Side-chain replacements in a nanobody against a YlxR family protein

The target was a YlxR family protein from Chloroflexota: MAPKRRRGKHIPQRTCIGCRTVSSKWEMIRVVRTPDGVRVDPTRRLPGRGAYVHANRACWEAAFKRRAFAHALRTTLTQEDIQHLRAFMETLPHEPVNDATQTPTEQGG

The starting nanobody, numbered sequentially along its chain, was: EVQLVESGGGLVQPGGSLRLSCAASGFNFAFYPMSWVRQAPGKGLEWIGRIYFNGETEYNPSLKSLVTISRDNSKNTLYLQMNSLRAEDTATYYCAKEVPTRDSGGRYKYTPDYWGQGTTVTVSS

A model of the two together, with the target as the first chain:
């Protein structure tokens, strides 16, 4: 078996359906259409059609305002889907956070 | 106003089992990822695992055969089931509420933003 050549990582690019800018998928949260409804796919393991949104409230609010989830996923959102996505949006920061978080036994810096 | 209260710790024999609970209040528990972390005396923090609001779990590979994380969103409670306990599992166990954060390269990950007070597990030989 021939040895494999080492290469750098390739991170696929995606368009955020909220702000419509292109960035690495590692900057964004995947939302997927499944047989059981629209789901946030935090591990990116679920099969199906996916849409990507940056991990902040501004992008999620823009996606709702533009009705971008239904369009990108080619489906109609049920009330349960909307409630699920909005509740998840409330877990997101309003602005990007670039600093490390604290631990329970350590005082930050 | 966020509160996380761990319970269920105590003294247990080697080989025994223990279920820890984390009662949550002050936030919409059902929509946050939650994690368990432990700290043995004199040691650093050791991540145990995470459970997402959709029930998917991720585990520290060295612990995944020994632990199971679950949640009951109707009771705002997170659980850690531990089996086959050893003296090295003696630690204070913390639950944490997690939020997405971005590193300097823009990549996001879930990290704790609030911790409970901890519950102590002692595995005596």
């Amino acid at each position: 078996m021939a040895p494999k050549r080492r290469r750098g990582k390739h991170i696929p690019q995606r368009t955020c359906i909220g702000c419509r800018t292109v960035s690495s998928k590692w900057e964004m949260i995947r939302v997927v259409r499944t047989p059981d409804g629209v789901r946030v796919d935090p591990t990116r393991r679920l099969p199906g059609r996916g849409a990507y949104v940056h991990a902040n409230r501004a992008c999620w609010e823009a996606a709702f305002k533009r009705r971008a989830f239904a369009h990108a996923l080619r489906t109609t959102l049920t009330q349960e889907d909307i409630q699920h996505l909005r509740a998840f949006m409330e877990t997101l920061p309003h602005e990007p956070v670039n600093d490390a978080t604290q631990t329970p036994t350590e005082q930050g810096g | 106003e966020v509160q996380l209260v761990e319970s269920g710790g105590g003294l247990v024999q080697p080989g025994g089992s223990l279920r820890l609970s984390c009662a949550a209040s002050g936030f919409n528990f059902a929509f946050y990822p939650m994690s368990w972390v432990r700290q043995a005396p004199g040691k650093g923090l050791e991540w145990i695992g995470r459970i997402y609001f959709n029930g998917e779990t991720e585990y520290n590979p060295s612990l995944k055969s020994l632990v199971t994380i679950s949640r009951d969103n109707s009771k705002n409670t997170l659980y850690l089931q531990m089996n086959s306990l050893r003296a090295e599992d003696t630690a204070t166990y913390y639950c944490a509420k997690e939020v997405p954060t971005r590193d300097s390269g823009g990549r996001y990950k879930y990290t704790p933003d609030y911790w409970g007070q901890g519950t102590t597990v002692t595995v005596s030989s």

All structures and binding effects described here were computed, not measured.

Trial 1 made the replacement Pro100→Ile in the nanobody's CDR3 and gave a better predicted binder. Proline had only grazed the target's Ala55, Thr91, Leu92 and Pro93, whereas isoleucine settled against Ala55. Firmer nonpolar packing probably outweighed the loss of a backbone hydrogen bond between binder Arg102 and target Val97. This design became the running best.

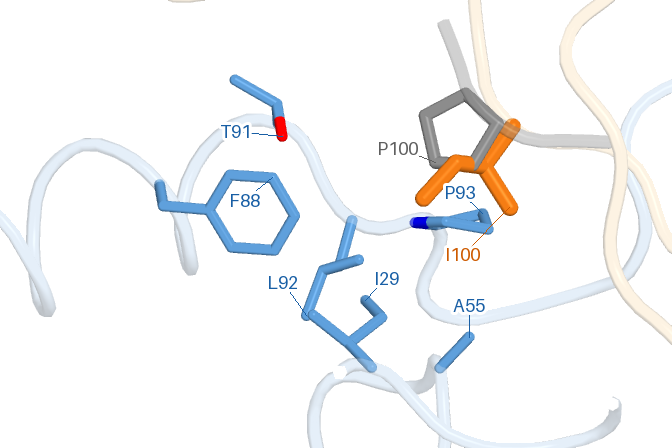
Pro100→Ile, with the old side chain gray, the new one orange, and target residues including Ala55 and Leu92 blue. Dashes in these pictures mark polar contacts in a single prediction; the text counts only contacts that most of the models share.

In trial 2, Tyr110→Gln in CDR3 was strongly disfavored by the calculation. The tyrosine had made only glancing contact with target Phe88, yet without it the nanobody could not be placed reliably. So small a contact did not explain the result, though the ring may have supported the loop's shape.

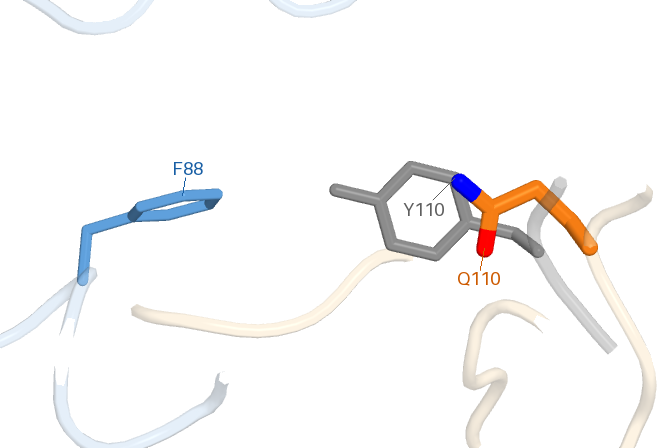
Tyr110→Gln, overlaid on the earlier pose, with target Phe88.

Trial 3 combined Asn54→Leu and Glu56→His in CDR2 with Gly106→Leu in CDR3, and was computed to be highly unfavorable. In the running best, Asn54 rested on target Pro42, Glu56 hydrogen-bonded to target Thr43, and Gly106 brushed target Glu27. The variant had no dependable binding geometry, and no single replacement could be blamed.

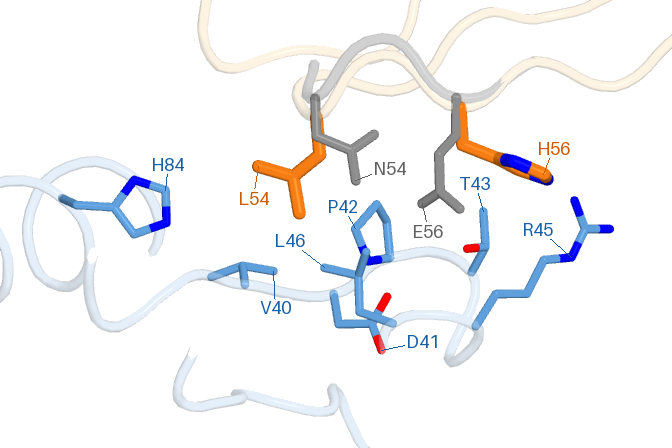
Glu56→His and Asn54→Leu, overlaid on the earlier pose, with target Asp41, Pro42 and Thr43.

Ile100→His, in trial 4, gave a much poorer predicted binder. Isoleucine had lain against target Ala55, while the histidine variant found no convincing pose. A polar, flat ring was presumably a poor substitute for an aliphatic side chain on this nonpolar patch.

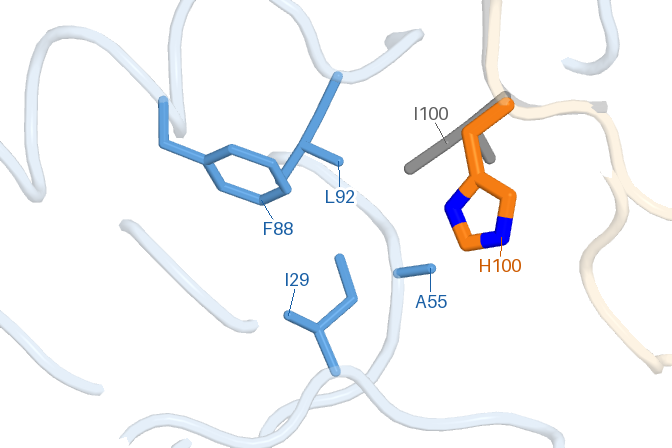
Ile100→His, overlaid on the earlier pose, with target Ile29 and Ala55.

Trial 5 introduced Phe31→Tyr in CDR1, which was favored by the calculation. Phenylalanine had leaned on His84 and Ala87 in a target helix. Tyrosine kept those contacts, reached target Phe88 and formed a hydrogen bond to His84. The added hydroxyl apparently supplied a polar interaction at no cost to ring packing, and Tyr31 joined Ile100 in the running best.

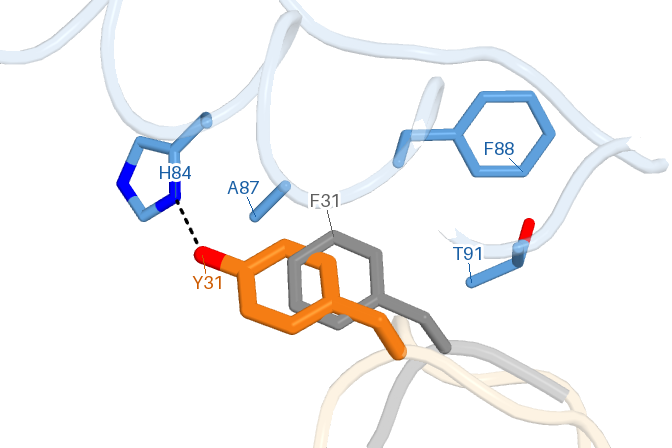
Phe31→Tyr with target His84, Ala87 and Phe88.

In trial 6, Glu58→Asp in CDR2 was computed to be roughly neutral. Glutamate had scarcely reached target Thr43. The shorter aspartate formed a salt bridge with target Arg45, and binder Tyr108 gained a hydrogen bond to target Arg44. The cost of stripping water from these groups may have offset the new interactions. The running best stayed as it was.

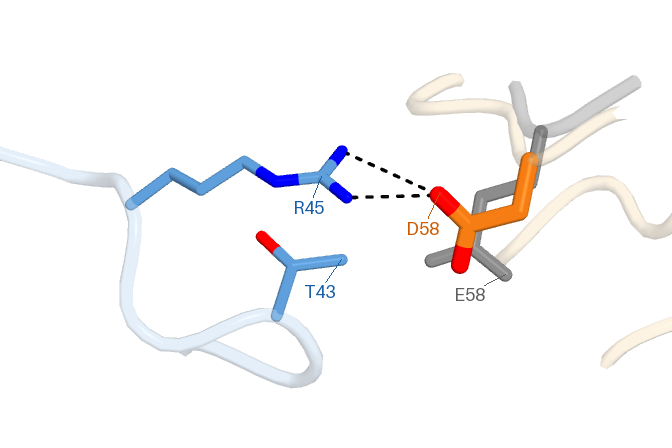
Glu58→Asp with target Thr43 and Arg45.

Trial 7, Arg102→Val in CDR3, left predicted binding about the same and was not kept. Arginine had rested against target Pro96, while valine only skimmed the target's Ala55, Pro96 and Asp99. The long, charged side chain seemed to have contributed little.

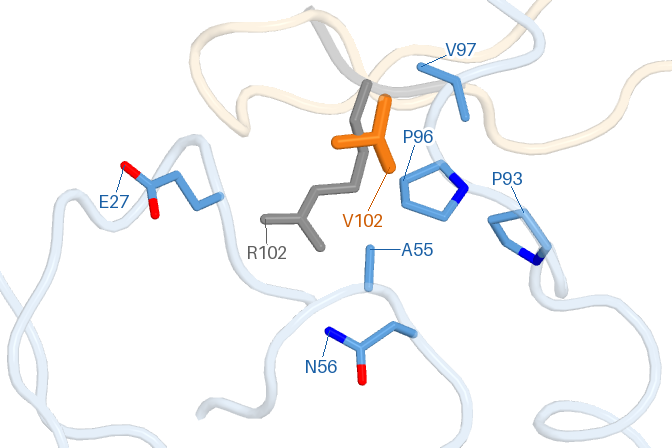
Arg102→Val with target Ala55, Pro96 and Val97.

With Glu56→Met in trial 8, the nanobody was expected to be a much weaker binder. Glutamate had sat near the like charge of target Asp41, but had also hydrogen-bonded to target Thr43. Methionine removed both features and simply lay against the target's Thr43 and Leu46. Binder Tyr31 also lost its hydrogen bond to target His84 and its contact with Phe88, and binder Asn54 came off target Pro42. The bond to Thr43 may therefore have helped to seat CDR1 as well as CDR2.

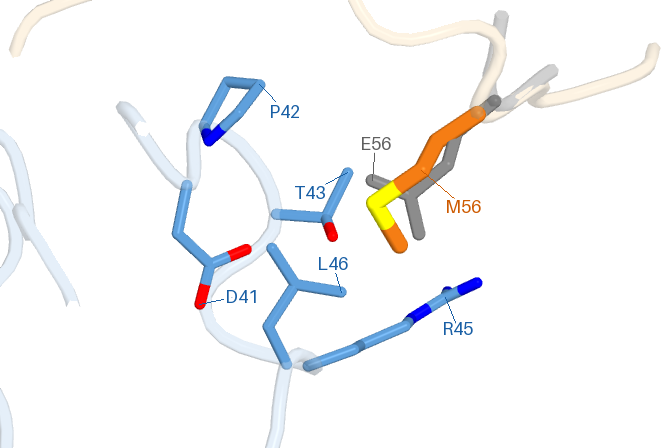
Glu56→Met with target Asp41, Thr43 and Leu46.

Trial 9 made Ala30→Ser in CDR1 together with Tyr31→Phe and Ile100→Pro, giving a far poorer predicted binder. Neither residue at position 30 made lasting contact. Phe31 held only target Ala87, Pro100 met target Leu92 in place of Ile29 and Ala55, and the nanobody shifted. Undoing both earlier gains was the likely cause, although the serine's effect was not isolated.

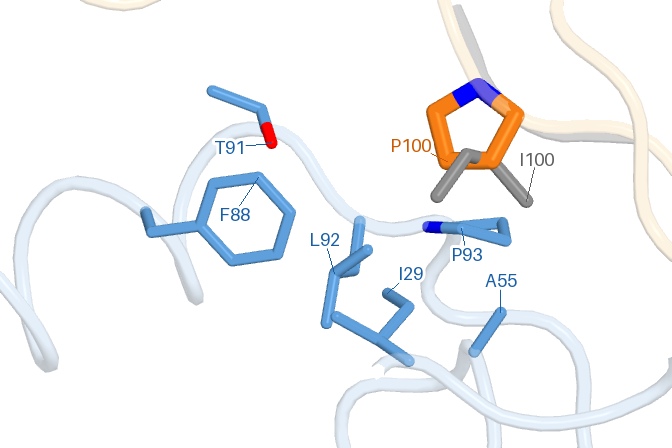
Ile100→Pro with target Ile29, Ala55 and Leu92.

In trial 10, Ile100→Tyr was computed to be very unfavorable. Tyrosine retained the contacts with target Ile29 and Ala55 and added Leu92, but the pose moved and binder Tyr108 lost its hold on target Met28 and Ile29. The larger ring seemed to fit only by displacing another part of the interface.

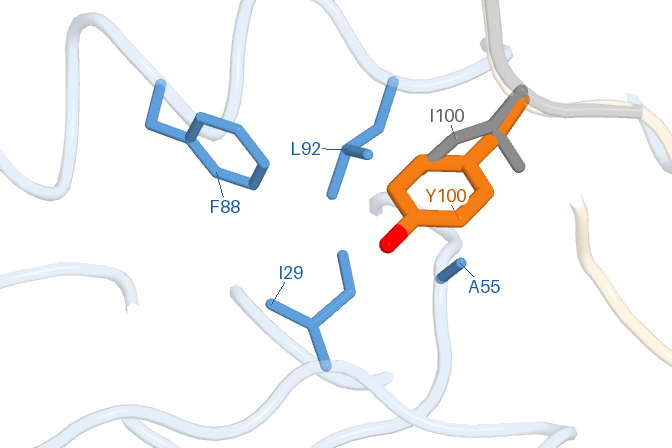
Ile100→Tyr with target Ile29, Ala55 and Leu92.

Tyr52→Arg in CDR2, trial 11, was heavily disfavored by the calculation. Tyrosine had covered Pro42 and Thr43 in a target loop, and no reliable complex emerged with arginine. Aromatic rings pack well against proline, and a flexible cation was perhaps unwelcome beside a target loop that also carried Arg44 and Arg45.

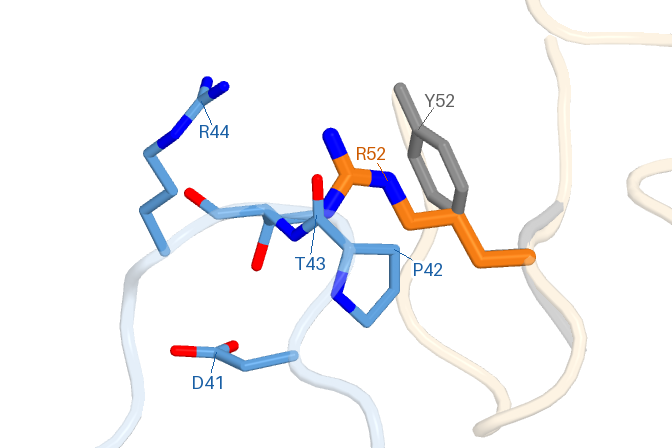
Tyr52→Arg, overlaid on the earlier pose, with target Pro42, Thr43 and Arg44.

Trial 12 changed CDR3 with Thr101→Tyr, Tyr108→Met and Thr111→Asn, and the result was expected to be a weaker binder. Positions 101 and 111 lost their respective contacts with target Val97 and Gln102. Met108 preserved the backbone hydrogen bond to target Trp26 and the packing against Met28, Ile29 and Ala55, but no longer engaged Glu27. Any of these losses could have contributed.

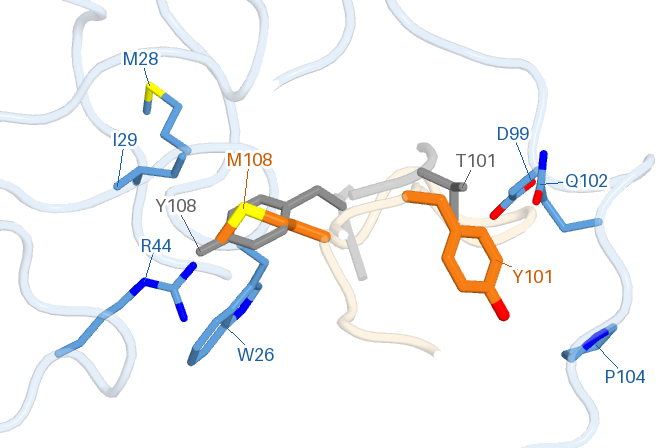
Tyr108→Met and Thr101→Tyr with target Trp26, Met28, Ile29 and Gln102.

In trial 13, Phe53→Leu in CDR2, with Arg107→Asn and Thr111→Ile in CDR3, produced a much poorer predicted binder. Phe53 had nestled among target Val40, Pro42 and Phe88, Arg107 had lain against target Trp26, and Thr111 had met target Gln102. The variant could not be positioned with confidence, and the three effects could not be separated.

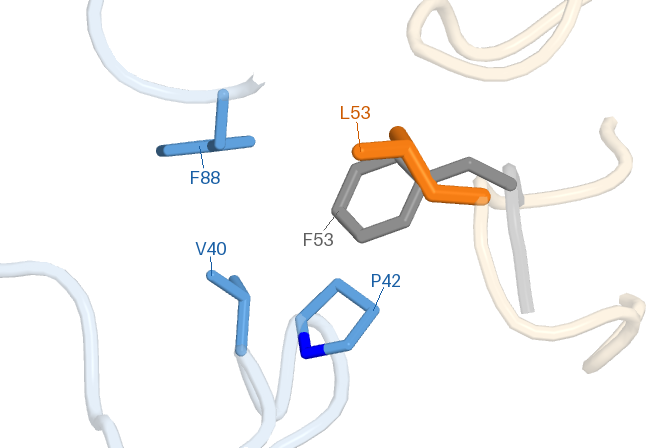
Phe53→Leu, overlaid on the earlier pose, with target Val40, Pro42 and Phe88.

Trial 14 tested Phe53→Val alone, and it was computed to be strongly unfavorable. No trustworthy pose remained. Valine is nonpolar but short and branched close to the backbone, so it probably could not fill the space the ring had occupied among target Val40, Pro42 and Phe88.

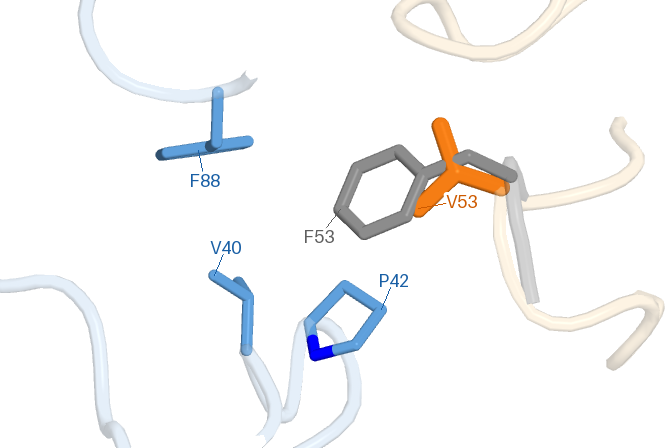
Phe53→Val, overlaid on the earlier pose, with target Val40, Pro42 and Phe88.

Gly106→Val, in trial 15, was neither favored nor disfavored by the calculation and was not carried forward. Like glycine, valine only brushed target Glu27. The pose shifted and binder Tyr108 lost its backbone hydrogen bond to target Trp26, and the contacts did not reveal why this cost so little.

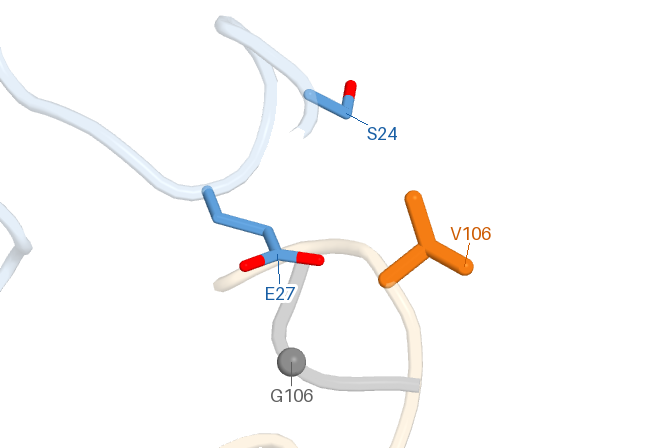
Gly106→Val with target Ser24 and Glu27.

Trial 16 combined Ile100→Pro, Thr101→Val and Arg102→Val, yielding a design expected to be a far weaker binder. In a shifted pose, Pro100 kept target Ala55 but traded Ile29 for Pro93. Val101 stayed against target Val97, and position 102 exchanged its packing against target Pro96 for a backbone hydrogen bond to Val97. Trials 1 and 7 made the loss of isoleucine the leading suspect, though Val101 was never tested alone.

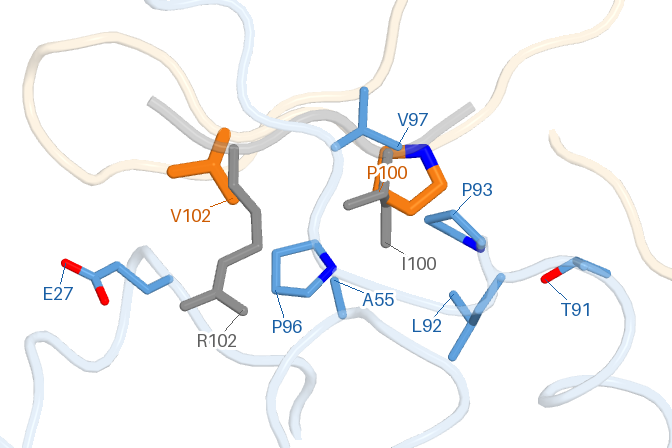
Ile100→Pro and Arg102→Val with target Ala55, Pro93 and Val97.

Trial 17 brought together Phe53→Leu, Glu58→Asp and Arg102→Val, and gave a better predicted binder. Leucine maintained the contacts with target Val40, Pro42 and Phe88, suggesting that this site needed nonpolar reach more than an aromatic ring. Asp58 again paired with target Arg45, and binder Tyr108 again hydrogen-bonded to target Arg44. Val102 left target Pro96 and only grazed Ala55 and Pro93, while binder Ile100 moved from target Ala55 to Leu92. Asp58 and Val102 had each been neutral alone and Leu53 was never isolated, so the credit belonged to the combination. All three entered the running best.

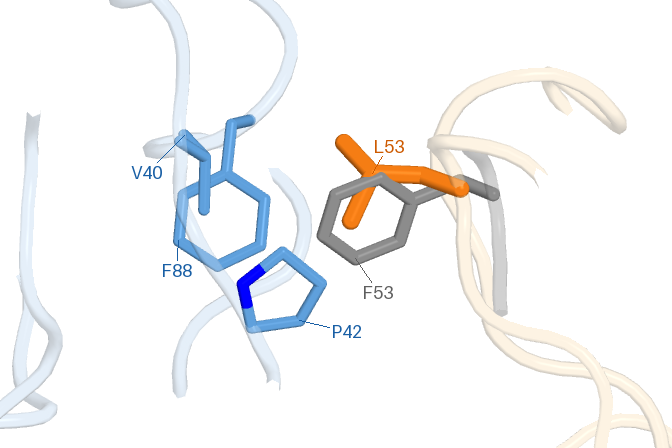
Phe53→Leu with target Val40, Pro42 and Phe88.

In trial 18, Glu56→Leu was computed to be unfavorable. Leucine lay against target Thr43 and Arg45, and the backbone of binder Thr57 gained a hydrogen bond to that arginine, but the bond to Thr43 was gone. As with methionine, nonpolar contact and relief from the charge of target Asp41 apparently did not make up for it.

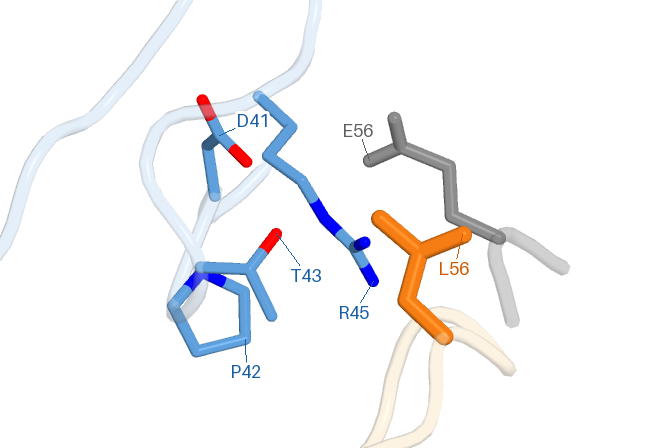
Glu56→Leu with target Asp41, Thr43 and Arg45.

Trial 19, Gly106→Tyr, gave a much poorer predicted binder. Glycine had sat at the fringe of target Glu27, and the tyrosine variant had no well-defined placement. Since valine had been tolerated in an earlier design, the ring's bulk was a likelier problem than the loss of glycine itself.

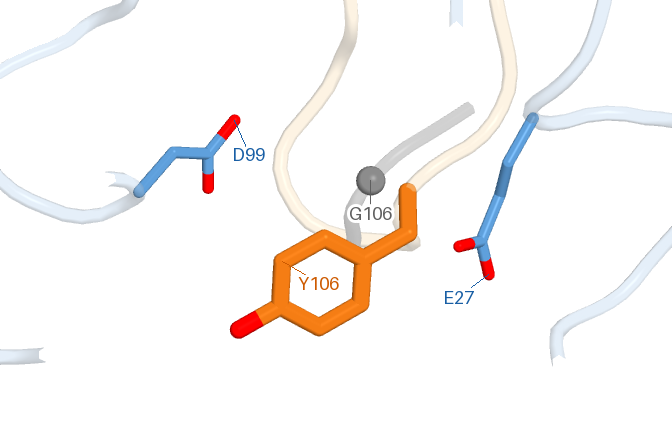
Gly106→Tyr, overlaid on the earlier pose, with target Glu27 and Asp99.

The best design overall came from trial 17 and carried Phe31→Tyr, Phe53→Leu, Glu58→Asp, Pro100→Ile and Arg102→Val. Its interface was modelled with confidence, and it was expected to be a far stronger binder than the starting nanobody.

Its sequence was: EVQLVESGGGLVQPGGSLRLSCAASGFNFAYYPMSWVRQAPGKGLEWIGRIYLNGETDYNPSLKSLVTISRDNSKNTLYLQMNSLRAEDTATYYCAKEVITVDSGGRYKYTPDYWGQGTTVTVSS

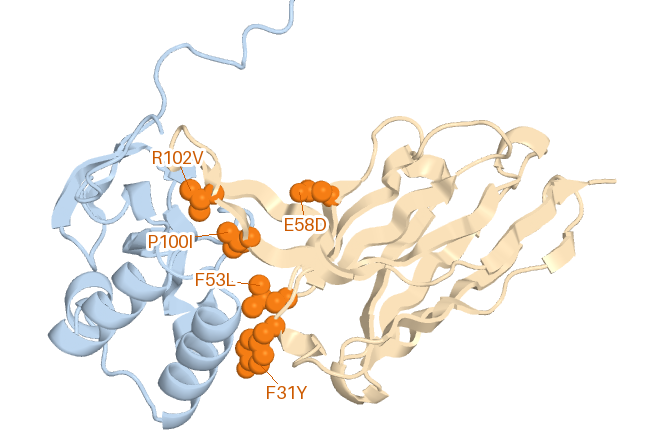
The final complex, with the target pale blue, the binder pale orange, and side chains that differ from the start as orange spheres.

Against this target, the predictions favored closely fitted nonpolar side chains supported by well-placed hydrogen bonds. The clearest preferences in the binder were tyrosine at 31, packing along the target helix and bonding to its His84, and isoleucine at 100, against target Ile29, Leu92 and Pro93. Facing the target loop from Val40 to Arg45, they favored an aromatic ring at binder position 52, leucine or phenylalanine at 53, and a hydrogen-bonding glutamate at 56, despite the nearby like charge. Aspartate at 58 offered a salt bridge but featured in a gain only in combination. Binder Arg107 and Tyr108 covered the target from Trp26 to Ile29, although neither was tested alone. The calculations argued against proline, histidine or tyrosine at binder position 100, arginine at 52, a side chain as short as valine at 53, nonpolar residues at 56, a bulky ring at 106, and glutamine in place of Tyr110.